# Nanobody variants against a RelE/ParE family toxin

The target is a bacterial type II toxin-antitoxin system toxin of the RelE/ParE family.

Target sequence: MTLPGTARVEAAPNFLANLEGAHAFFVLQDADTAAARLAKLKSELREMVAILSWSPGSGRPARFMGTKSAQTRLKTAAVEQLAEQAGLPSLREYVIDRHIVLYAHSDNTVVLLAIKHQRQLIYAADTLPNTD

Starting nanobody, numbered sequentially: QVQLQESGGGLVQAGDSLRLSCAASGRTFIINGMGWFRQAPGKEREFVAGIDSRDGSTHYADFVKGRFTISRDNVKNTVYLQMNSLKPEDTAVYYCAARLFGGLSSSEISYMYWGQGTQVTVSS

This is the structural model for those sequences.
Amino acid sequence: MTLPGTARVEAAPNFLANLEGAHAFFVLQDADTAAARLAKLKSELREMVAILSWSPGSGRPARFMGTKSAQTRLKTAAVEQLAEQAGLPSLREYVIDRHIVLYAHSDNTVVLLAIKHQRQLIYAADTLPNTD
Amino acid sequence: QVQLQESGGGLVQAGDSLRLSCAASGRTFIINGMGWFRQAPGKEREFVAGIDSRDGSTHYADFVKGRFTISRDNVKNTVYLQMNSLKPEDTAVYYCAARLFGGLSSSEISYMYWGQGTQVTVSS
């Protein structure tokens, strides 16, 4: 018997790619501490998932920068495409220590879309056409 | 928190079968997937099999496809790895791991909880 009233939490491929990128960045900065930093980030993600499972709306509404350079508008469009592909009514951010997670949600589903370091201006999103 | 405990390992001969079990306890309702990894001495830990907690879909590493089957018992919060036609190269410590996220993945980074491992040794 499943617990009623909890949302399921999914991760989009882009979120997983961003998480791999965060790990690679930790290794580049200091290979000796990278595992501990990833473990800390994972611990923070565990807490986030527990919270979002009970209360998907716990993050803040997502804000994207207003009129910006052409490069910034292109990357904002890629992030908006991730949100559109999720097909969920709400788009929010959850702040964790040094990272921010972009996610979409309904009352019973959460899809993690991207994760970035707080110092990054925009999320990394690479939405390629479905080609071979 | 979620706790994972593997069991069922041991010493067997090539061609034998073994069934590994992984019991999950704690806040298990937040688990959206589970998987098995293995690590042989001197090698990196590698994905073996995974199962989605919602729809029961499965995914296998190429090297074990056809010989191993992952399954689950949601009542007992337990995942199994049935290993048939075992080979000496299957010798490793086998780890159970749990994902908080739905979907299937062979990447370690998507697994947030890990058991302590159970040894499987396959002799010629």

All structures and outcomes here are computational predictions, not measurements.

## 1. Position 32

Does p.Asn32Lys enhance affinity over the starting baseline? No, predicted affinity is greatly diminished. The binder's Asn32, in CDR1, hydrogen-bonds to the backbone of target Val9. Lysine may be too long to replace that bond, a loss this baseline may tolerate poorly, but the variant cannot be placed reliably.

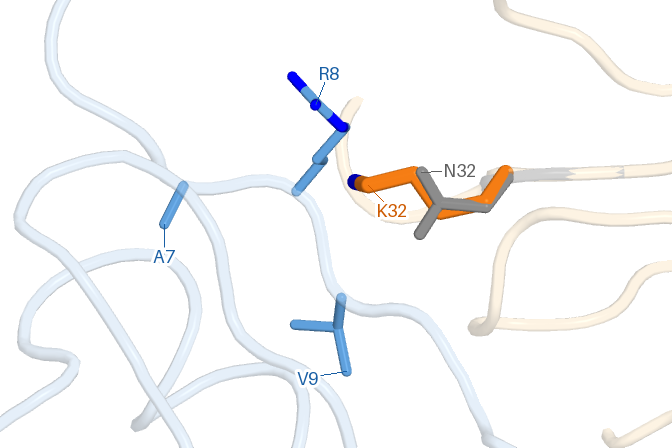
p.Asn32Lys overlaid on the baseline pose near target Arg8 and Val9, with the old side chain gray, the new orange and target residues blue. These views use one predicted model apiece and draw its polar contacts as dashes; the text goes by what most predictions agree on, which may be fewer bonds.

## 2. Positions 100, 101 and 112

Keep, cut or indifferent: p.Leu100Tyr/p.Phe101Trp/p.Met112Ser? Cut; predicted binding worsens sharply. In the baseline's CDR3, Leu100 contacts target Arg46 and Val49, Met112 contacts Lys42 and Arg46, and Phe101 nestles among Glu10, Ala11, Phe15, Leu16, Val49 and Leu112. Enlarging two hydrophobic residues and shrinking another may spoil the fit, though no dependable pose emerges.

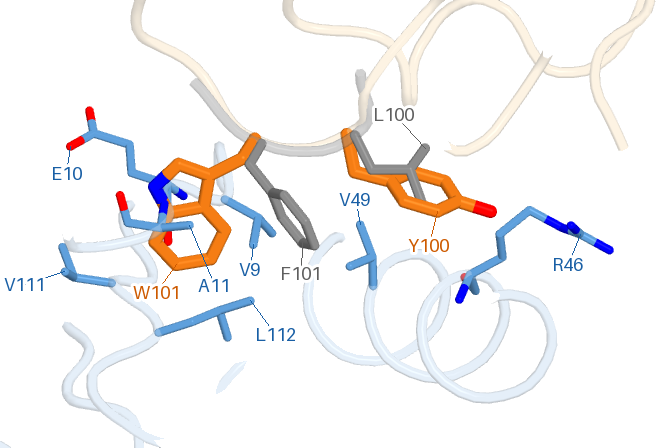
p.Leu100Tyr/p.Phe101Trp overlaid on the baseline pose, with target Glu10, Arg46, Val49 and Leu112.

## 3. Positions 29, 102 and 111

What does p.Phe29Trp/p.Gly102Ser/p.Tyr111Arg do to complex formation? It is predicted to be strongly disfavoured. The binder's Phe29 rests against target Thr6 and Trp54, while the backbones of Gly102 and Tyr111 hydrogen-bond to target Val9 and Lys42, respectively. The variant's placement is uncertain, and no single substitution can be blamed.

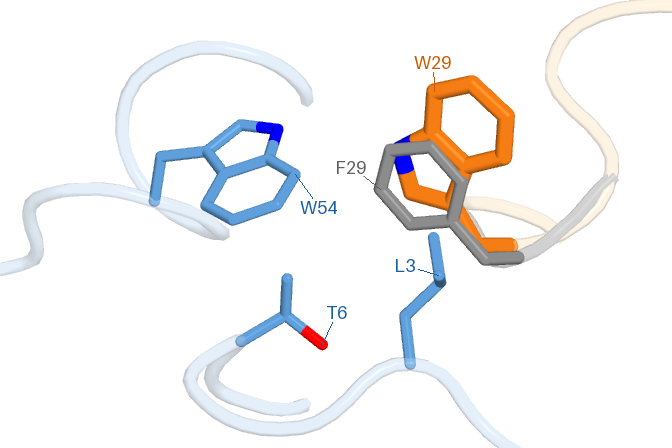
p.Phe29Trp overlaid on the baseline pose, with target Leu3, Thr6 and Trp54.

## 4. Positions 101 and 107

Would p.Phe101Asn/p.Ser107Tyr help or hurt the interaction? Hurt, badly, in the prediction. Asparagine puts a small polar group where the binder's Phe101 meets a largely hydrophobic patch, and tyrosine adds bulk where Ser107 hydrogen-bonds to target Glu20. Either could explain why no convincing complex forms.

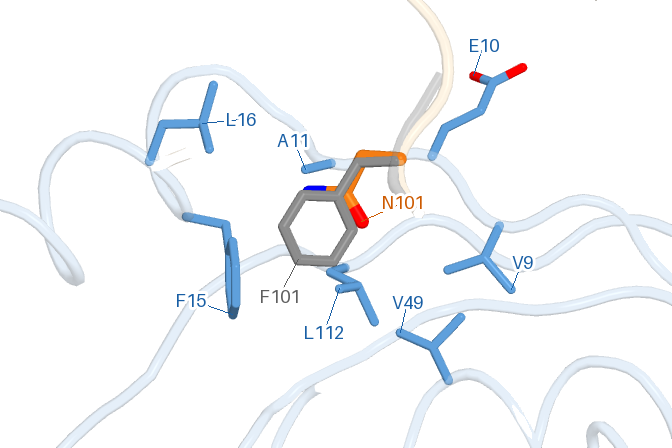
p.Phe101Asn overlaid on the baseline pose, with target Phe15, Leu16, Val49 and Leu112.

## 5. Position 110

Does binding survive p.Ser110Arg intact? No, it is predicted to weaken. The binder's Ser110 only grazes target Leu16, so little direct contact is at stake. The arginine variant has no trustworthy pose, and the contacts leave its decline unexplained.

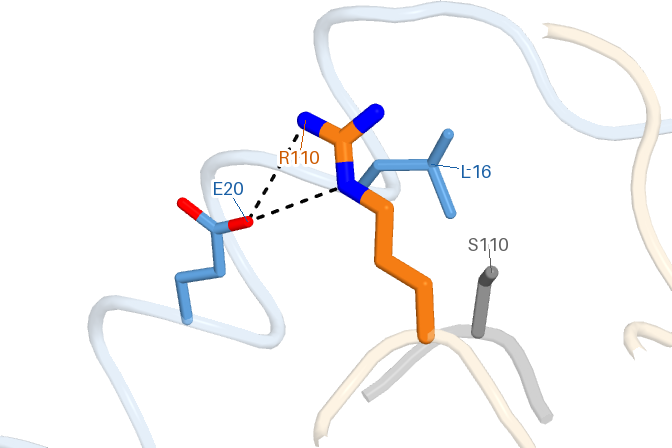
p.Ser110Arg with target Leu16 and Glu20.

## 6. Position 102

Is p.Gly102Ser harmful or helpful to the complex? Neither; it is modelled as roughly neutral, and the baseline stays. The binder trades glycine's backbone hydrogen bond with target Val9 for serine's contact with Glu10. This substitution alone is therefore unlikely to explain variant 3.

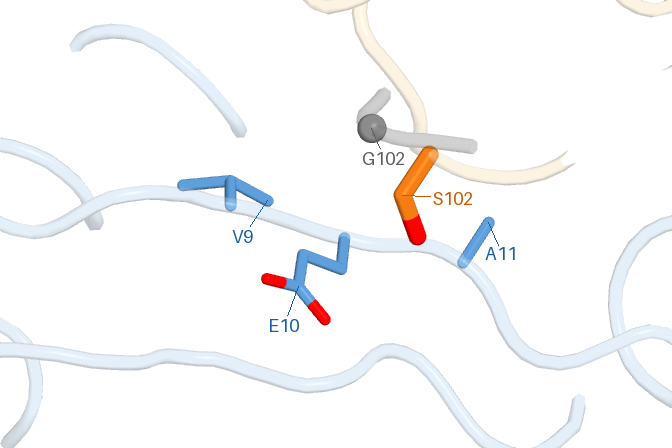
p.Gly102Ser with target Val9, Glu10 and Ala11.

## 7. Positions 102, 108 and 112

Does p.Gly102Lys/p.Glu108Asp/p.Met112Tyr enhance affinity? No, computed affinity falls steeply. The substitutions add a long, charged side chain near target Val9, shorten a residue whose backbone bonds to target Lys42, and bring a hydroxyl-bearing ring toward Lys42 and Arg46. With the pose unresolved, their effects cannot be separated.

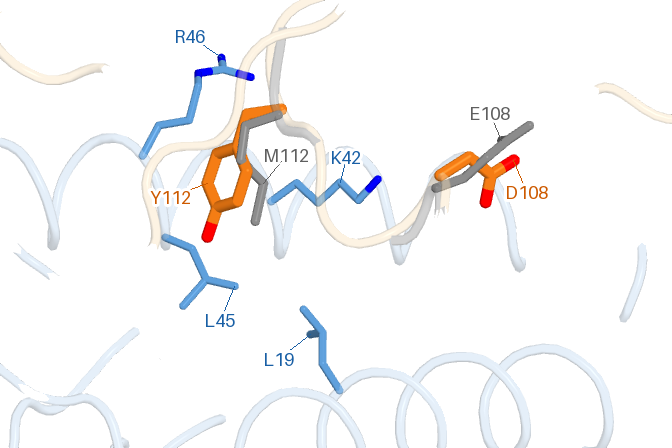
p.Glu108Asp/p.Met112Tyr overlaid on the baseline pose, with target Leu19, Lys42, Leu45 and Arg46.

## 8. Position 112

Keep, cut or indifferent: p.Met112Phe? Keep; predicted binding improves, making this the baseline. The binder's Phe112 retains methionine's contacts with target Lys42 and Arg46, reaches Leu19 and Leu45, and adds a backbone hydrogen bond with Arg46. The ring probably fills this hydrophobic space between helices better. Elsewhere, binder Arg27 gains a salt bridge with target Glu47, while Phe29 leaves target Thr6.

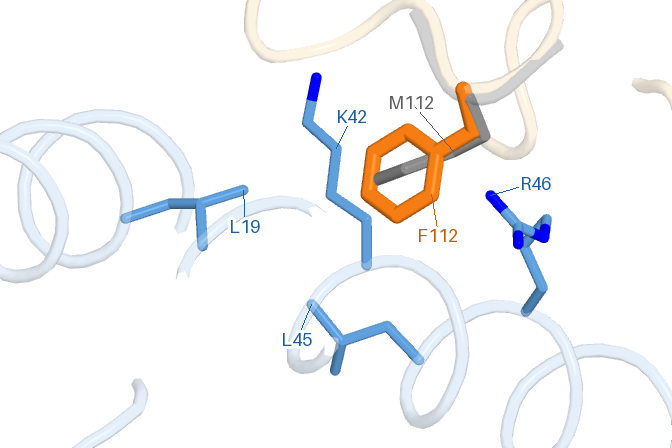
p.Met112Phe with target Leu19, Lys42, Leu45 and Arg46.

## 9. Positions 52 and 54

How does p.Asp52Glu/p.Arg54Asn affect complex formation? It is predicted to leave it about the same, so neither substitution is kept. In CDR2, neither acid at position 52 holds a steady target contact. Asn54 removes the like-charge pairing of binder Arg54 with target Arg8 but also most of their contact, effects that may cancel. Binder Arg27's salt bridge disappears too.

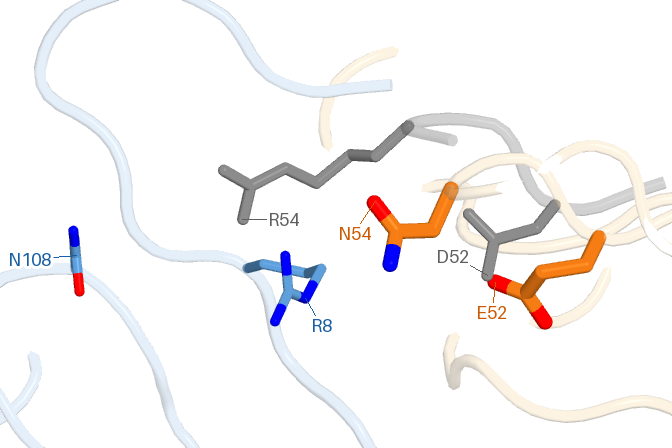
p.Asp52Glu/p.Arg54Asn with target Arg8 and Asn108.

## 10. Positions 55 and 112

Would p.Asp55Asn/p.Phe112Arg help or hurt? The prediction says hurt, severely. The binder's Asp55 has no lasting target contact, so suspicion falls on Arg112, which brings positive charge toward target Lys42, Arg46 and two leucines. That remains an inference, since the substitutions come together and the pose is unreliable.

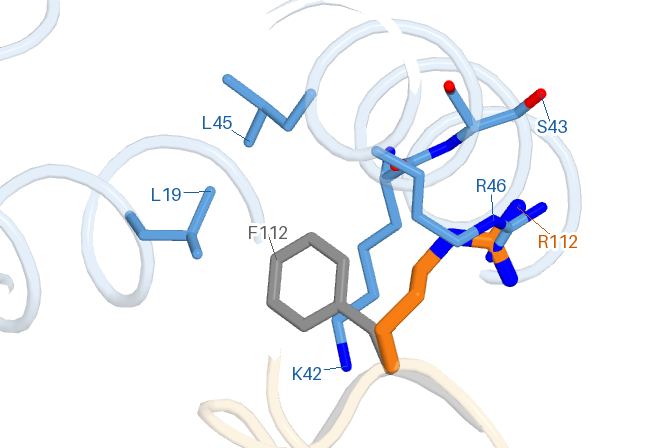
p.Phe112Arg overlaid on the baseline pose, with target Leu19, Lys42, Leu45 and Arg46.

## 11. Position 101

Does binding survive p.Phe101Tyr intact? Yes, it is predicted to improve, and this becomes the baseline. The binder's Tyr101 keeps target Leu16 and picks up Pro13 but gives up phenylalanine's other contacts, perhaps because its hydroxyl resists burial. Binder Asn32 gains a hydrogen bond to the target's Val9 backbone, while Arg27 loses its salt bridge. These contacts do not clearly explain the improvement.

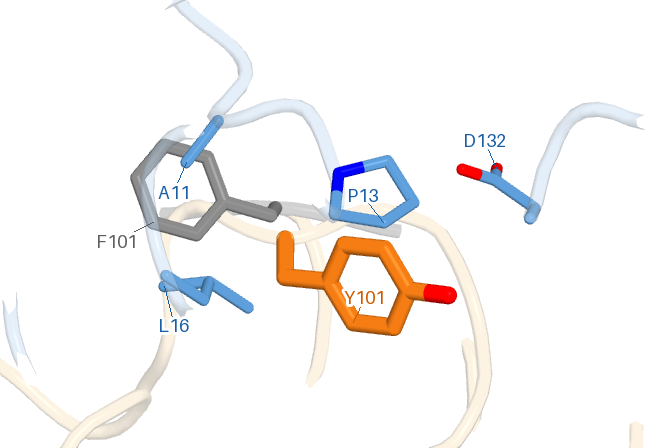
p.Phe101Tyr, with the old binder overlaid on the new pose, beside target Ala11, Pro13 and Leu16.

## 12. Positions 32, 101 and 110

Is p.Asn32Lys/p.Tyr101Phe/p.Ser110Arg harmful or helpful? Helpful, as modelled, and all three carry forward. The pose shifts, and the restored Phe101 returns to the patch around target Phe15, Val49 and Leu112. Binder Arg110 lies against target Leu16 and forms a salt bridge with Glu20. Lys32 has no steady contact, so the Val9 bond goes, as does binder Arg54's salt bridge with target Glu10.

Lys32 and Arg110 each lowered predicted binding alone in the starting design. Their effects seem to depend on context, possibly on Phe112 or the shifted pose.

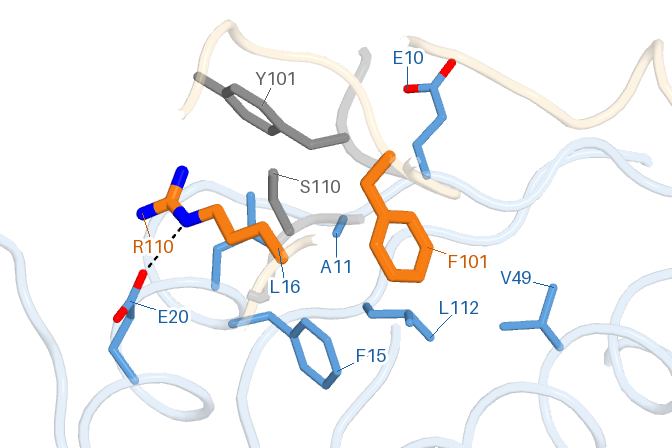
p.Tyr101Phe/p.Ser110Arg with target Phe15, Leu16, Glu20, Val49 and Leu112.

## 13. Position 109

Does p.Ile109Phe enhance affinity? No, predicted affinity is much diminished. The binder's Ile109 fits against target Leu19, Glu20, His23 and Leu38, while its backbone hydrogen-bonds to Lys42. A rigid ring may be the wrong shape for this site, although the variant yields no credible pose to check.

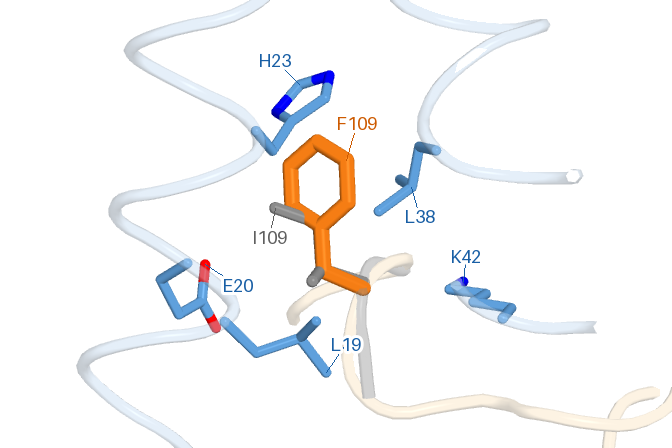
p.Ile109Phe overlaid on the baseline pose, with target Leu19, Glu20, His23 and Leu38.

## 14. Position 112

Keep, cut or indifferent: p.Phe112Trp? Cut; computed binding worsens greatly. Tryptophan keeps phenylalanine's contacts and adds target Phe15. However, binder Phe101 exchanges target Val49 for Val9, Ser107 loses its bond to Glu20, and Ile109 loses His23. The larger ring seems to unsettle the rest of CDR3.

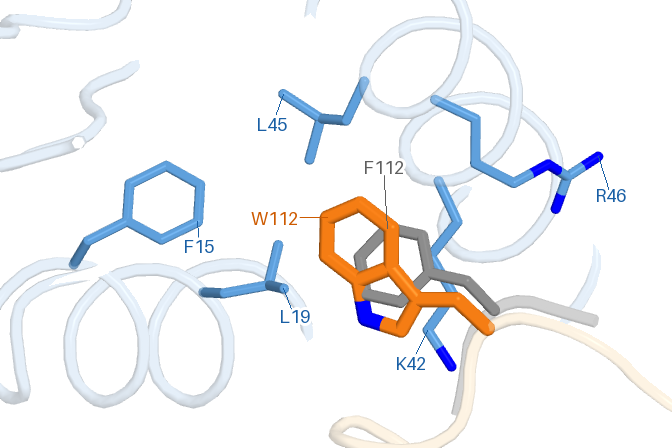
p.Phe112Trp with target Phe15, Leu19, Lys42, Leu45 and Arg46.

## 15. Position 109

What does p.Ile109Leu do to complex formation? It is predicted to be disfavoured. Leucine touches the same target residues as isoleucine, and binder Arg27 gains contact with target Ala50, but binder Ser107 loses its hydrogen bond to Glu20. Isoleucine's branching close to the backbone may hold the loop in a better shape.

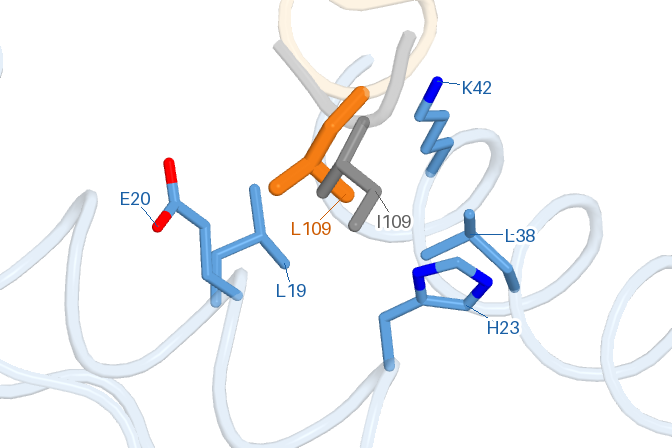
p.Ile109Leu with target Leu19, Glu20, His23 and Leu38.

## 16. Positions 52 and 108

Would p.Asp52Glu/p.Glu108Ser help or hurt? Help, according to the prediction, and both are kept. Binder position 52 still makes no steady target contact, and Ser108 preserves the backbone hydrogen bond to target Lys42. The contacts do not explain the gain, and neither substitution can take sole credit.

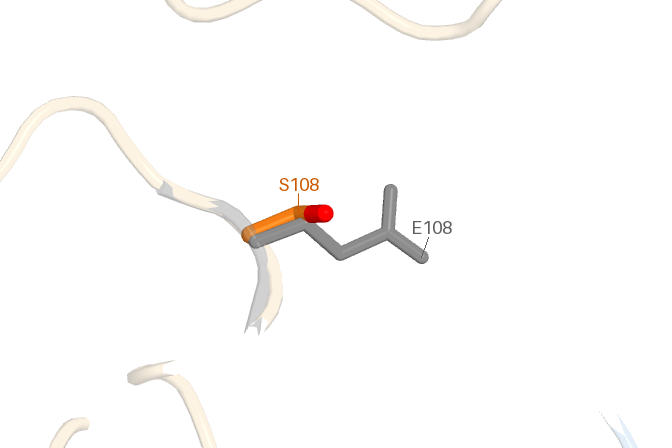
p.Asp52Glu/p.Glu108Ser in a close-up of position 108, with no target residue near enough to draw.

## The final design

Variant 16 is the best overall, with a confidently modelled interface and far better predicted binding than the start. It carries p.Asn32Lys/p.Asp52Glu/p.Glu108Ser/p.Ser110Arg/p.Met112Phe.

Final sequence: QVQLQESGGGLVQAGDSLRLSCAASGRTFIIKGMGWFRQAPGKEREFVAGIESRDGSTHYADFVKGRFTISRDNVKNTVYLQMNSLKPEDTAVYYCAARLFGGLSSSSIRYFYWGQGTQVTVSS

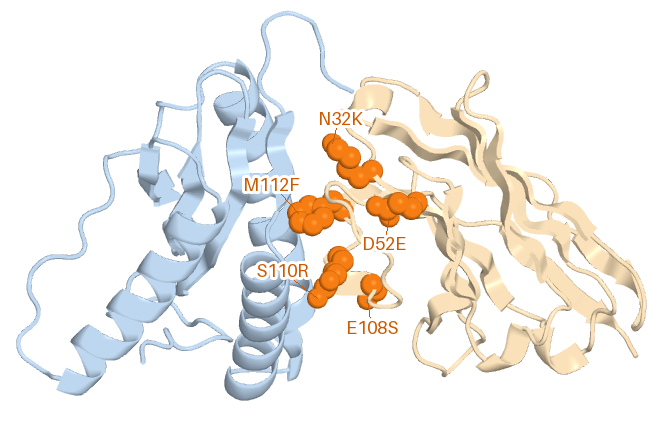
The final complex, with the target pale blue, the binder pale orange and side chains that differ from the start as orange spheres.

## What this target wants

The predictions favour an interface carried by CDR3, with hydrophobic side chains of the right shape: phenylalanine at 112 against target Leu19 and Leu45, isoleucine at 109 against Leu19 and Leu38, and phenylalanine or tyrosine at 101 near Leu16. Around these, the binder's Ser107 and, in the final context, Arg110 pair with target Glu20. The backbones of binder residues 108, 109 and 111 bond to target Lys42, while Leu100 and Tyr113 rest against Arg46.

The predictions argue against tryptophan at 112 and leucine or phenylalanine at 109. Polar or charged residues at 112, and asparagine or tryptophan at 101, also look risky, though they appear only in combinations. Lys32 and Arg110 are favoured only as part of a set, so neither should be assumed to help alone.